Biochemist: A tryptophan sits in a loop at this site, close to acidic helices. It belongs to our target, a contact-dependent growth inhibition system immunity protein from Paraburkholderia.

The target sequence: MNMIYKNLDEFLGAYFHQDWSEDEPTADRIVNKYLSEWPRGDALLALRELEDLLSKNHDETKLRELLDEMGCYYDPSGDAMTCTSWLSNVREKMATRLLE

The starting nanobody, numbered sequentially rather than by an antibody scheme: QVQLVESGGGLVQTGGSLRLSCAASGRIHHNYDMGWFRQAPGKEREFVSSIRGRDGSIFYANSVKGRFTISRDNAKNTVYLQMNSLKAEDTAVYYCAAFAVVGRDNPGKIVHAYWGQGTQVTVSS

Predicted starting complex, target first:
């Protein structure tokens, strides 16, 4: 169990479950779904945790491992993205939507 | 693949007891809740009881409080529902579920769920 990033873990595990593409056709739309449904205060906690995760400058192997531990079934390489670039884009979207 | 297998259903007289079991296999996210829903003929599936994945908090629908007890054996990855003082209105197919809900609500909006096949509970007079 990943106790450090509880809110990010909850986001990724619930919304990027093994059948996530049945919910929305793209990962970006899954993030939109989370932001539209989840309470803003809890989503802000997940944003802060994502920012901390990115600040650690993990390499791609470690990021894939962390995403797997958090139950994220989305693989950014299928969209020609690294885990770092995808997570950075998620952070930017969350910040824009939550801090506007 | 995730599988949830219920057992323990059956026919029982009013006032009787049954114990349902749900064995889970495969990878289920540790923050998913586990619990029980039921569906009587012609009615929508309704929440019965759950154990919150993140902190172990236990919840009951008002209609079963004081009569039903949910428990979990983490070593067996199994959830139980002890049903006492059964009434005719408890007759339903009981479904085990592992599920994620929006926020901290219970039973809240379900984001995703794994469902068992269901087990029939019939309470006769």
């Amino acid at each position: 169990m990943n106790m450090i990033y509880k809110n990010l873990d909850e986001f990724l595990g619930a919304y990027f479950h093994q059948d996530w593409s049945e919910d929305e056709p793209t990962a970006d739309r899954i993030v939109n779904k989370y932001l539209s449904e989840w309470p803003r205060g809890d989503a802000l906690l997940a944003l802060r945790e994502l920012e901390d995760l990115l600040s650690k400058n993990h390499d791609e192997t470690k990021l894939r491992e962390l995403l797997d531990e958090m139950g994220c079934y989305y693989d950014p390489s299928g969209d020609a993205m690294t885990c770092t670039s995808w997570l950075s884009n998620v952070r930017e979207k969350m910040a824009t939507r939550l801090l506007e | 693949q995730v599988q949830l297998v219920e057992s323990g259903g059956g026919l029982v007289q009013t006032g009787g007891s049954l114990r349902l079991s749900c064995a889970a296999s495969g990878r289920i996210h540790h923050n998913y809740d586990m619990g029980w829903f039921r569906q009587a003929p012609g009615k929508e599936r309704e929440f019965v009881s759950s154990i919150r994945g993140r902190d172990g908090s236990i919840f009951y629908a008002n209609s079963v409080k004081g009569r039903f007890t949910i428990s979990r054996d983490n070593a067996k990855n199994t959830v139980y529902l002890q049903m006492n003082s059964l009434k005719a209105e408890d007759t339903a197919v009981y479904y085990c579920a592992a599920f994620a809900v929006v926020g901290r609500d219970n039973p809240g909006k379900i984001v995703h769920a794994y469902w068992g096949q269901g087990t029939q509970v019939t309470v006769s007079s």

How does the nanobody sit?

Structural biologist: Its CDR1 lies near target Asp9, CDR2 meets Glu10, and CDR3 covers Ala14, Tyr15 and that tryptophan, Trp38. All structures and binding changes here are computed, with nothing measured at the bench. Each step is compared with the reference, the best design so far.

Biochemist: What do Ala100→Val, Lys109→Gly and Val111→Arg do in CDR3?

Structural biologist: They give a large predicted loss. In the reference, Ala100 and Val111 rest on target Ala14, Val111 also touches Tyr15, and Lys109 pairs with Glu37. The variant has no reliable pose. Crowding, a buried charge or the missing salt bridge could each contribute.

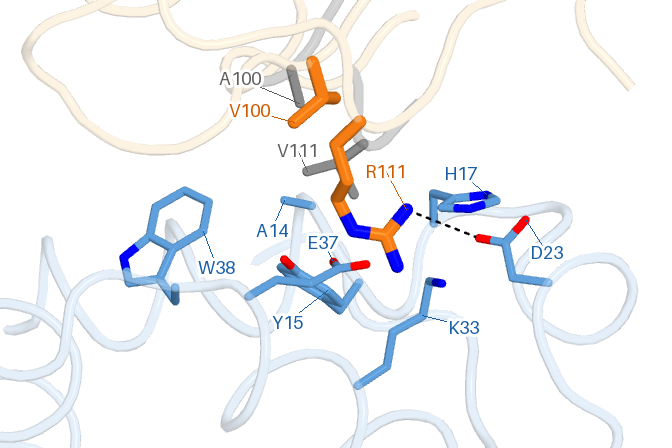
Val111→Arg and Ala100→Val near target Ala14 and Tyr15, with old side chains gray, new ones orange and target residues blue. These views use one predicted model apiece and draw its polar contacts as dashes; a bond that most other predictions lack is treated as absent in the text.

Biochemist: And Arg27→Gly in CDR1 with Lys109→Arg?

Structural biologist: The modelled interaction gets much weaker. Position 27 only grazes the target either way. Arg109 keeps the salt bridge to target Glu37 but comes near the target's positive Lys33, so repulsion is a possible cost.

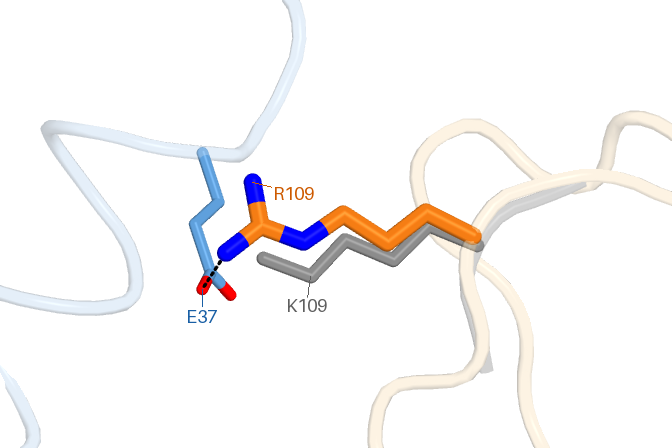
Lys109→Arg beside target Glu37.

Biochemist: What about His30→Tyr, Arg54→Tyr and Arg104→Tyr, one in each CDR?

Structural biologist: That variant is predicted to bind far more weakly. Tyr30 keeps the hydrogen bond to target Asp9. However, Arg54 paired with Glu10, and Arg104 with Glu10 and Asp42. Tyr54 now leans on Lys6, while Tyr104 bonds to Asn7 and lies against Glu10, Trp38 and Asp42. Neutral rings probably compensate poorly for lost charge pairing.

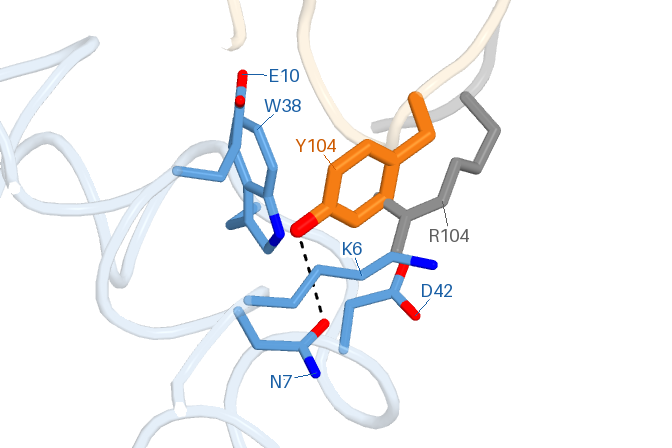
Arg104→Tyr among target Asn7, Glu10, Trp38 and Asp42.

Biochemist: Take His29→Asn with His112→Leu.

Structural biologist: A large predicted loss follows. His29 hydrogen-bonds to target Asp9 and the Met70 backbone, and His112 rests against His17. Asparagine is smaller and leucine cannot bond through its side chain, but the variant's placement is too uncertain to say what matters.

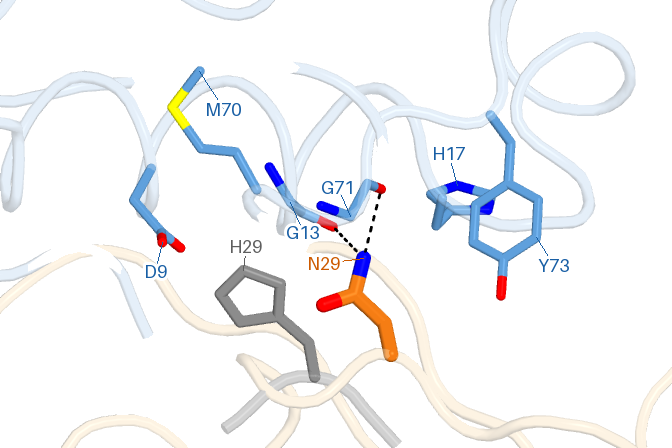
His29→Asn near target Asp9, Gly13 and Met70.

Biochemist: How do Tyr32→Lys, Gly103→Pro and Lys109→Arg fare?

Structural biologist: Predicted binding falls sharply. Positions 32 and 103 hardly touched the target; now Lys32 bonds to its Gly13 backbone and Pro103 presses on Trp38 and Pro39. Yet binder Arg104 loses target Glu10, and Arg109 again approaches Lys33. Proline may constrain the loop awkwardly.

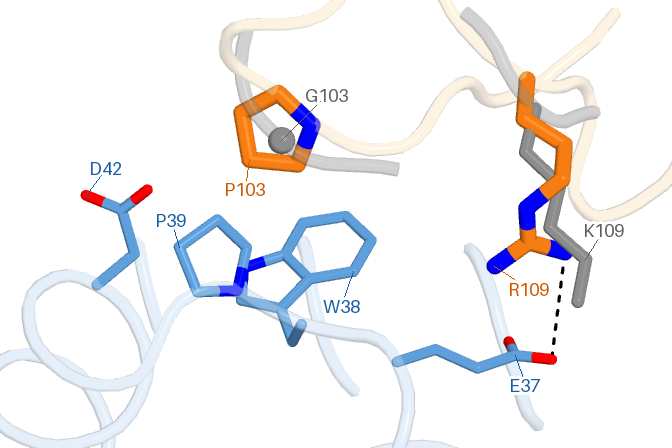
Gly103→Pro and Lys109→Arg by target Glu37, Trp38 and Pro39.

Biochemist: And Arg27→Lys with His112→Gln?

Structural biologist: The modelled interaction is much weaker. Position 27 stays peripheral, and Gln112 lies against target His17 as the histidine did. The contacts don't explain the drop.

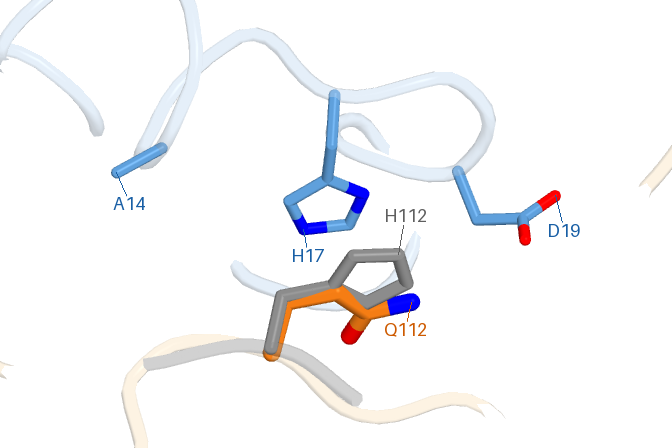
His112→Gln beside target His17.

Biochemist: Next, His30→Met, Asn31→Tyr and Tyr114→Ser?

Structural biologist: They bring a large predicted loss, and the nanobody shifts. His30 and Asn31 both bonded to target Asp9. Met30 finds no lasting partner, and Tyr31 lies on Met1, Met70 and Gly71 instead. In CDR3, Ser114 gives up the tyrosine's contact with Gln18. Losing polar anchors may let the binder slide.

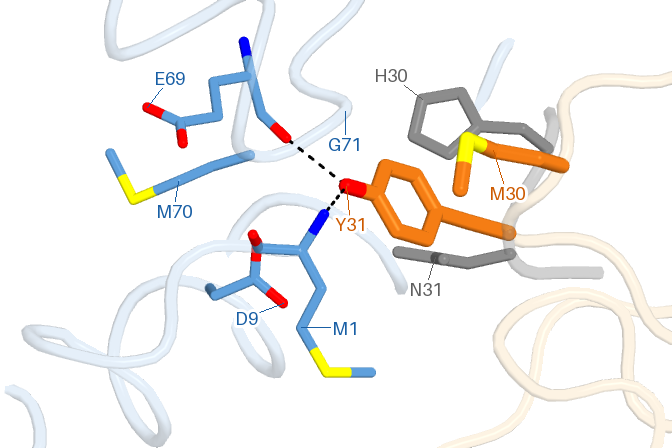
Asn31→Tyr and His30→Met near target Met1, Asp9 and Met70, with the old binder laid onto the new pose.

Biochemist: What happens with Asn31→Ser, Tyr32→Gln and Arg104→Lys?

Structural biologist: This variant is predicted to bind more tightly and becomes the reference, carrying all three swaps forward. Ser31 sits on target Gly13 instead of bonding to Asp9, Gln32 has no persistent contact, and Lys104 pairs only with Asp42. Binder His29 now bonds to the backbone of Glu69 and Gly71. Smaller side chains may let CDR1 settle differently, though no single swap can take the credit.

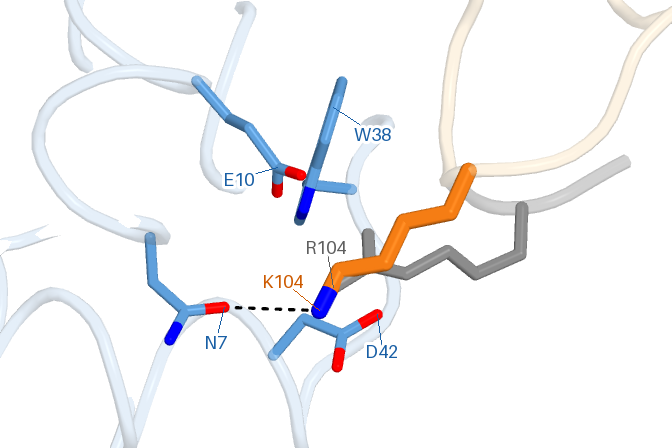
Arg104→Lys near target Glu10 and Asp42.

Biochemist: From there, Ser31→Phe and Ala100→Gly?

Structural biologist: The predicted loss is large, with no dependable pose. Ser31 and Ala100 lay against target Gly13 and Ala14, where small residues allow a close approach to the helix. Phenylalanine may be too bulky, while glycine removes the methyl group that touched Ala14.

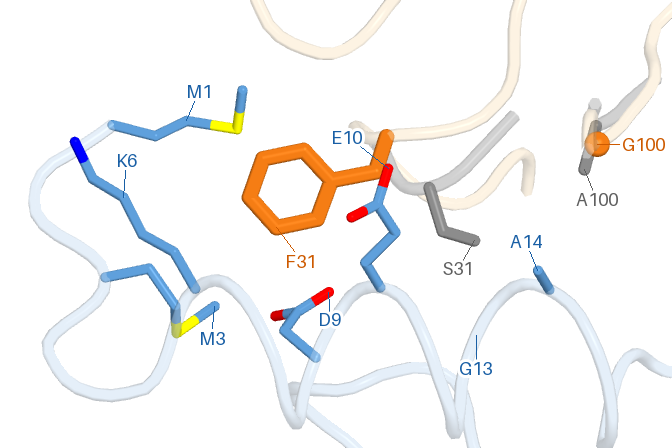
Ser31→Phe and Ala100→Gly near target Gly13 and Ala14.

Biochemist: What of Arg54→Met, Lys104→Tyr and Val111→Ile?

Structural biologist: The modelled interaction gets weaker. Arg54, which pairs with target Asp9 in this reference, gives way to a methionine lying on Met3, Lys6 and Glu10. Tyr104 hydrogen-bonds to Glu10 but forfeits the Asp42 salt bridge. Ile111 keeps Ala14 and Tyr15 and adds Trp38, so the missing charges seem the likelier cause.

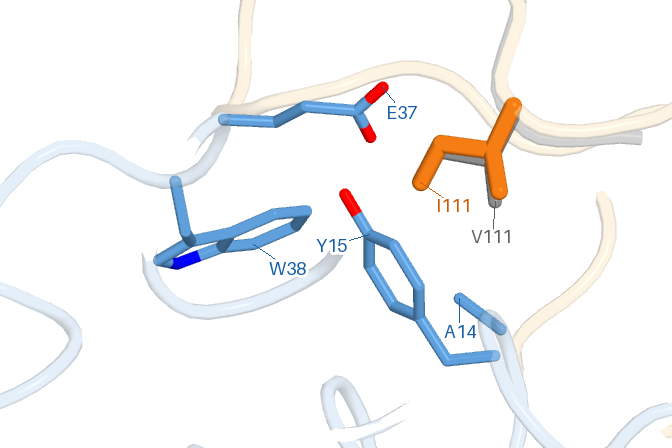
Val111→Ile among target Ala14, Tyr15 and Trp38.

Biochemist: And Ser31→Val with Tyr114→Phe?

Structural biologist: That pair is predicted to bind more weakly. Val31 extends its contact from target Gly13 to Glu10 and Ala14. Phe114 still rests on Asp19 but loses the tyrosine's hydrogen bonds to His17 and Asp19, suggesting that the hydroxyl is useful.

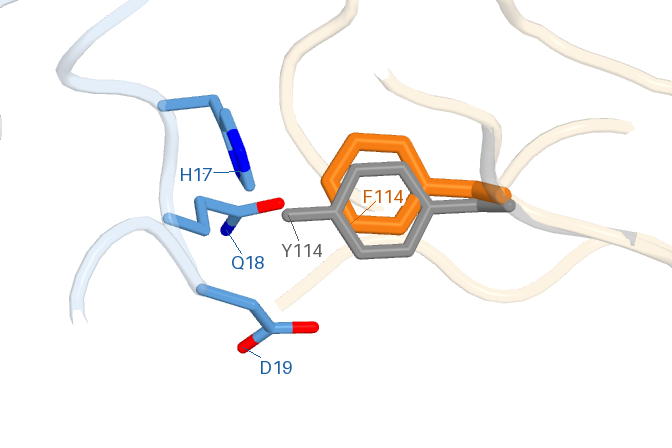
Tyr114→Phe beside target His17, Gln18 and Asp19.

Biochemist: How about Arg27→Thr, Arg54→Ile and His112→Tyr?

Structural biologist: Together they produce a large predicted loss. Thr27 loses an already faint contact. Ile54 touches target Met1, Lys6 and Glu10 but cannot pair with Asp9. Tyr112 stays against Ala14 and His17 without the histidine's bond to the Ala14 backbone. Nonpolar contact again seems a poor substitute for polar pairing.

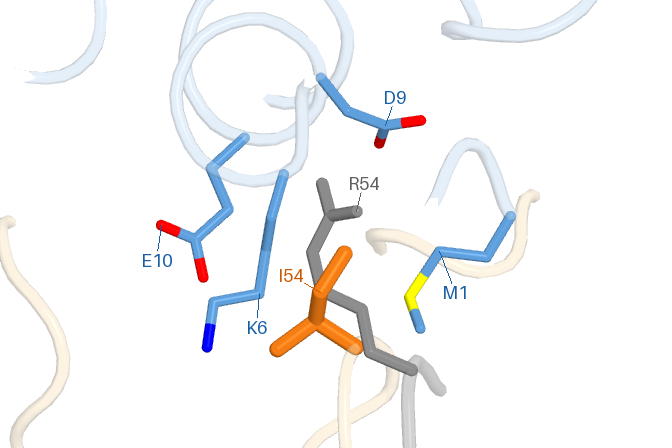
Arg54→Ile near target Met1, Lys6, Asp9 and Glu10.

Biochemist: Consider His29→Arg with Gly103→Ile.

Structural biologist: Modelled binding is far weaker, and the pose is unresolved. His29 fitted against target Met70 and Gly71, while Gly103 skimmed Trp38 and Pro39. Either site may lack room for the larger replacement.

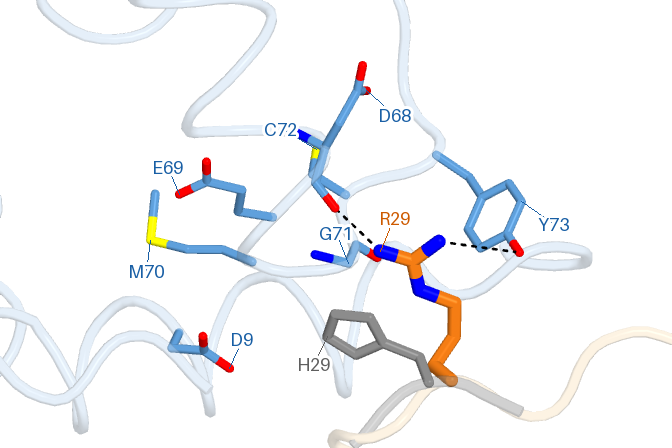
His29→Arg near target Glu69, Met70 and Gly71.

Biochemist: And Arg54→Lys with Tyr114→Gly?

Structural biologist: The result is a large predicted loss, without a trustworthy pose. Lysine keeps the charge but lacks the broad bonding group that arginine offered target Asp9. Glycine removes the ring and hydroxyl that met His17 and Asp19. Their effects can't be separated.

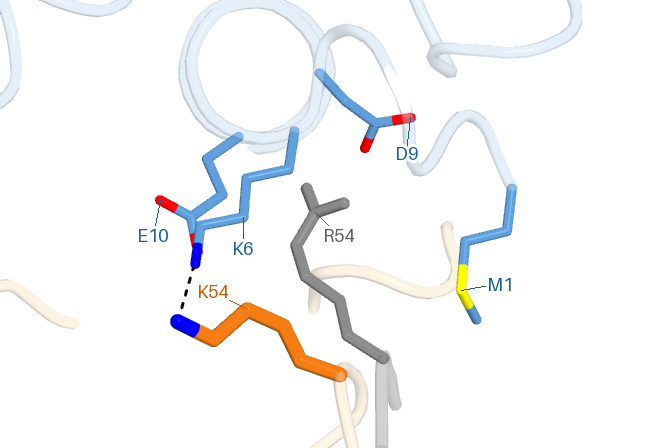
Arg54→Lys near target Asp9 and Glu10.

Biochemist: What do Lys104→Arg and Val111→Ile give?

Structural biologist: A predicted gain, so both enter the reference. Lysine reached only target Asp42, whereas Arg104 pairs with Glu10 too and hydrogen-bonds to Asn7. Ile111 covers Ala14 and Tyr15 as valine did. Arginine's wider reach is a plausible reason, though isoleucine's extra carbon may also help.

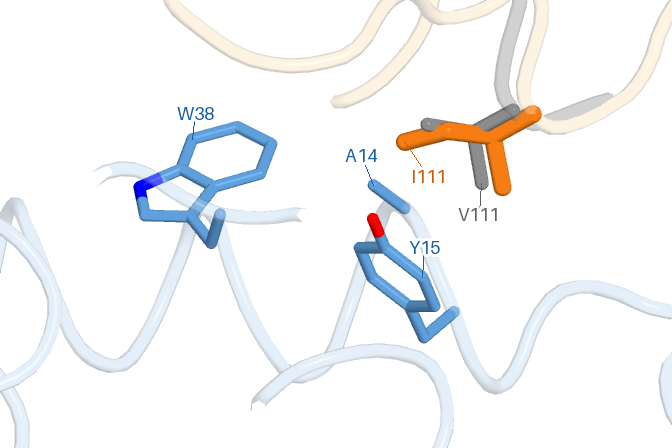
Val111→Ile beside target Ala14, Tyr15 and Trp38.

Biochemist: Then Ser31→Pro, Ala100→Gly and Gly103→Lys?

Structural biologist: The modelled interaction weakens greatly, and no clear pose emerges. These positions sat by target Gly13, Ala14 and Trp38, respectively. Proline restricts the backbone, glycine loosens it, and lysine adds bulk and charge; any could disturb a close fit.

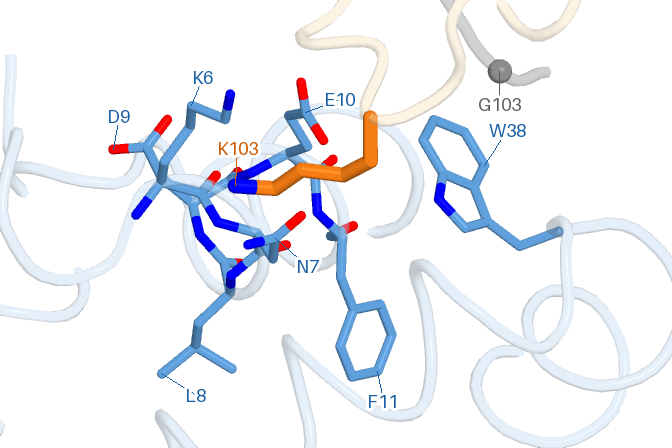
Gly103→Lys near target Asn7, Glu10 and Trp38, with the variant laid onto the earlier design's pose.

Biochemist: What about Val101→Pro and Ile111→Arg?

Structural biologist: The variant is predicted to bind much more weakly, and its placement is uncertain. Val101 only brushed target Trp38, but proline could bend CDR3. Arg111 brings a charge to where isoleucine covered Ala14 and Tyr15. As in the first step, that looks unsuitable, though other swaps accompany it both times.

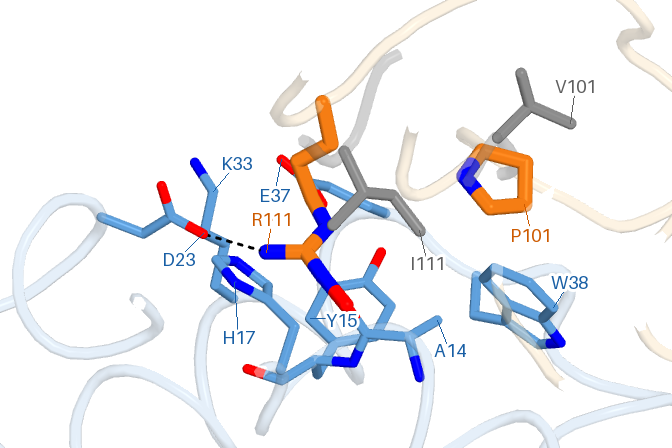
Ile111→Arg and Val101→Pro near target Ala14, Tyr15 and Trp38.

Biochemist: And His30→Tyr, Ser31→His and Tyr114→Met?

Structural biologist: They give a predicted loss. Tyr30 keeps target Met1 and Asp9 and adds backbone bonds, while His31 reaches beyond Gly13 to Asp9 and Met70. But binder His29 loses its hold on Glu69, Met70 and Gly71, and Met114 lets go of Asp19. The new CDR1 contacts may merely displace existing ones.

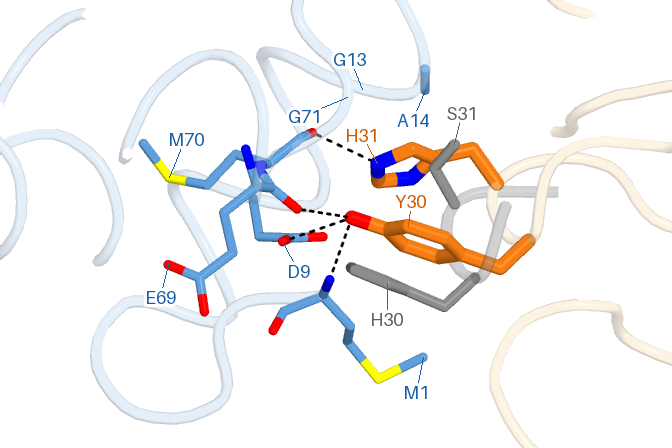
His30→Tyr and Ser31→His near target Met1, Asp9, Gly13 and Met70.

Biochemist: How do Gln32→Tyr, Lys109→Arg and Ile111→Val compare?

Structural biologist: Predicted binding drops steeply. Arg109 retains target Glu37, Val111 retains Ala14 and Tyr15, and Tyr32 makes only glancing contact where glutamine had no steady partner. Binder His29 leaves the Glu69 to Gly71 stretch for Asp9 and Gly13, hinting that position 32 influences how CDR1 sits. Arg109 is also suspect, though it doesn't crowd Lys33 here.

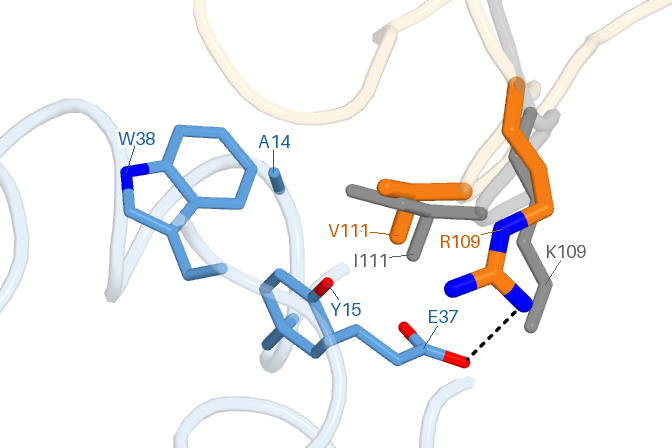
Ile111→Val and Lys109→Arg near target Ala14, Tyr15 and Glu37.

Biochemist: Which design comes out best overall?

Structural biologist: The reference from step fifteen, which differs from the start by Asn31→Ser, Tyr32→Gln and Val111→Ile. It has a confidently modelled interface and is predicted to bind more tightly than the start.

Its sequence: QVQLVESGGGLVQTGGSLRLSCAASGRIHHSQDMGWFRQAPGKEREFVSSIRGRDGSIFYANSVKGRFTISRDNAKNTVYLQMNSLKAEDTAVYYCAAFAVVGRDNPGKIIHAYWGQGTQVTVSS

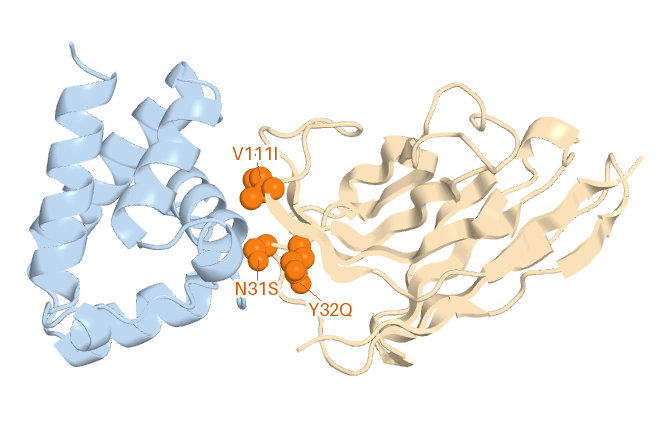
The final complex, target pale blue and binder pale orange, with side chains that differ from the start as orange spheres.

Biochemist: So what does this target want from a binder?

Structural biologist: The predictions favor positive charges facing its acidic residues: binder Arg54 at Asp9, Arg104 between Glu10 and Asp42, and Lys109 at Glu37. They favor close nonpolar contact in between, with Ala100 on target Ala14, Ile111 on Ala14 and Tyr15, and Val102 against Trp38.

In CDR1, they favor a small Ser31 over target Gly13, alongside Gln32, with His29 bonding to the backbone of Glu69 and Gly71 and His30 to Asp9. In CDR3, His112 and Tyr114 supply hydrogen bonds to the target's Ala14 backbone and Asp19.

They argue against neutral residues at binder positions 54 and 104, arginine at 109 or 111, bulk at 31, proline in these loops, and replacing Ala100, Gly103 or Tyr114. Every step combines swaps, so each of these preferences remains an inference.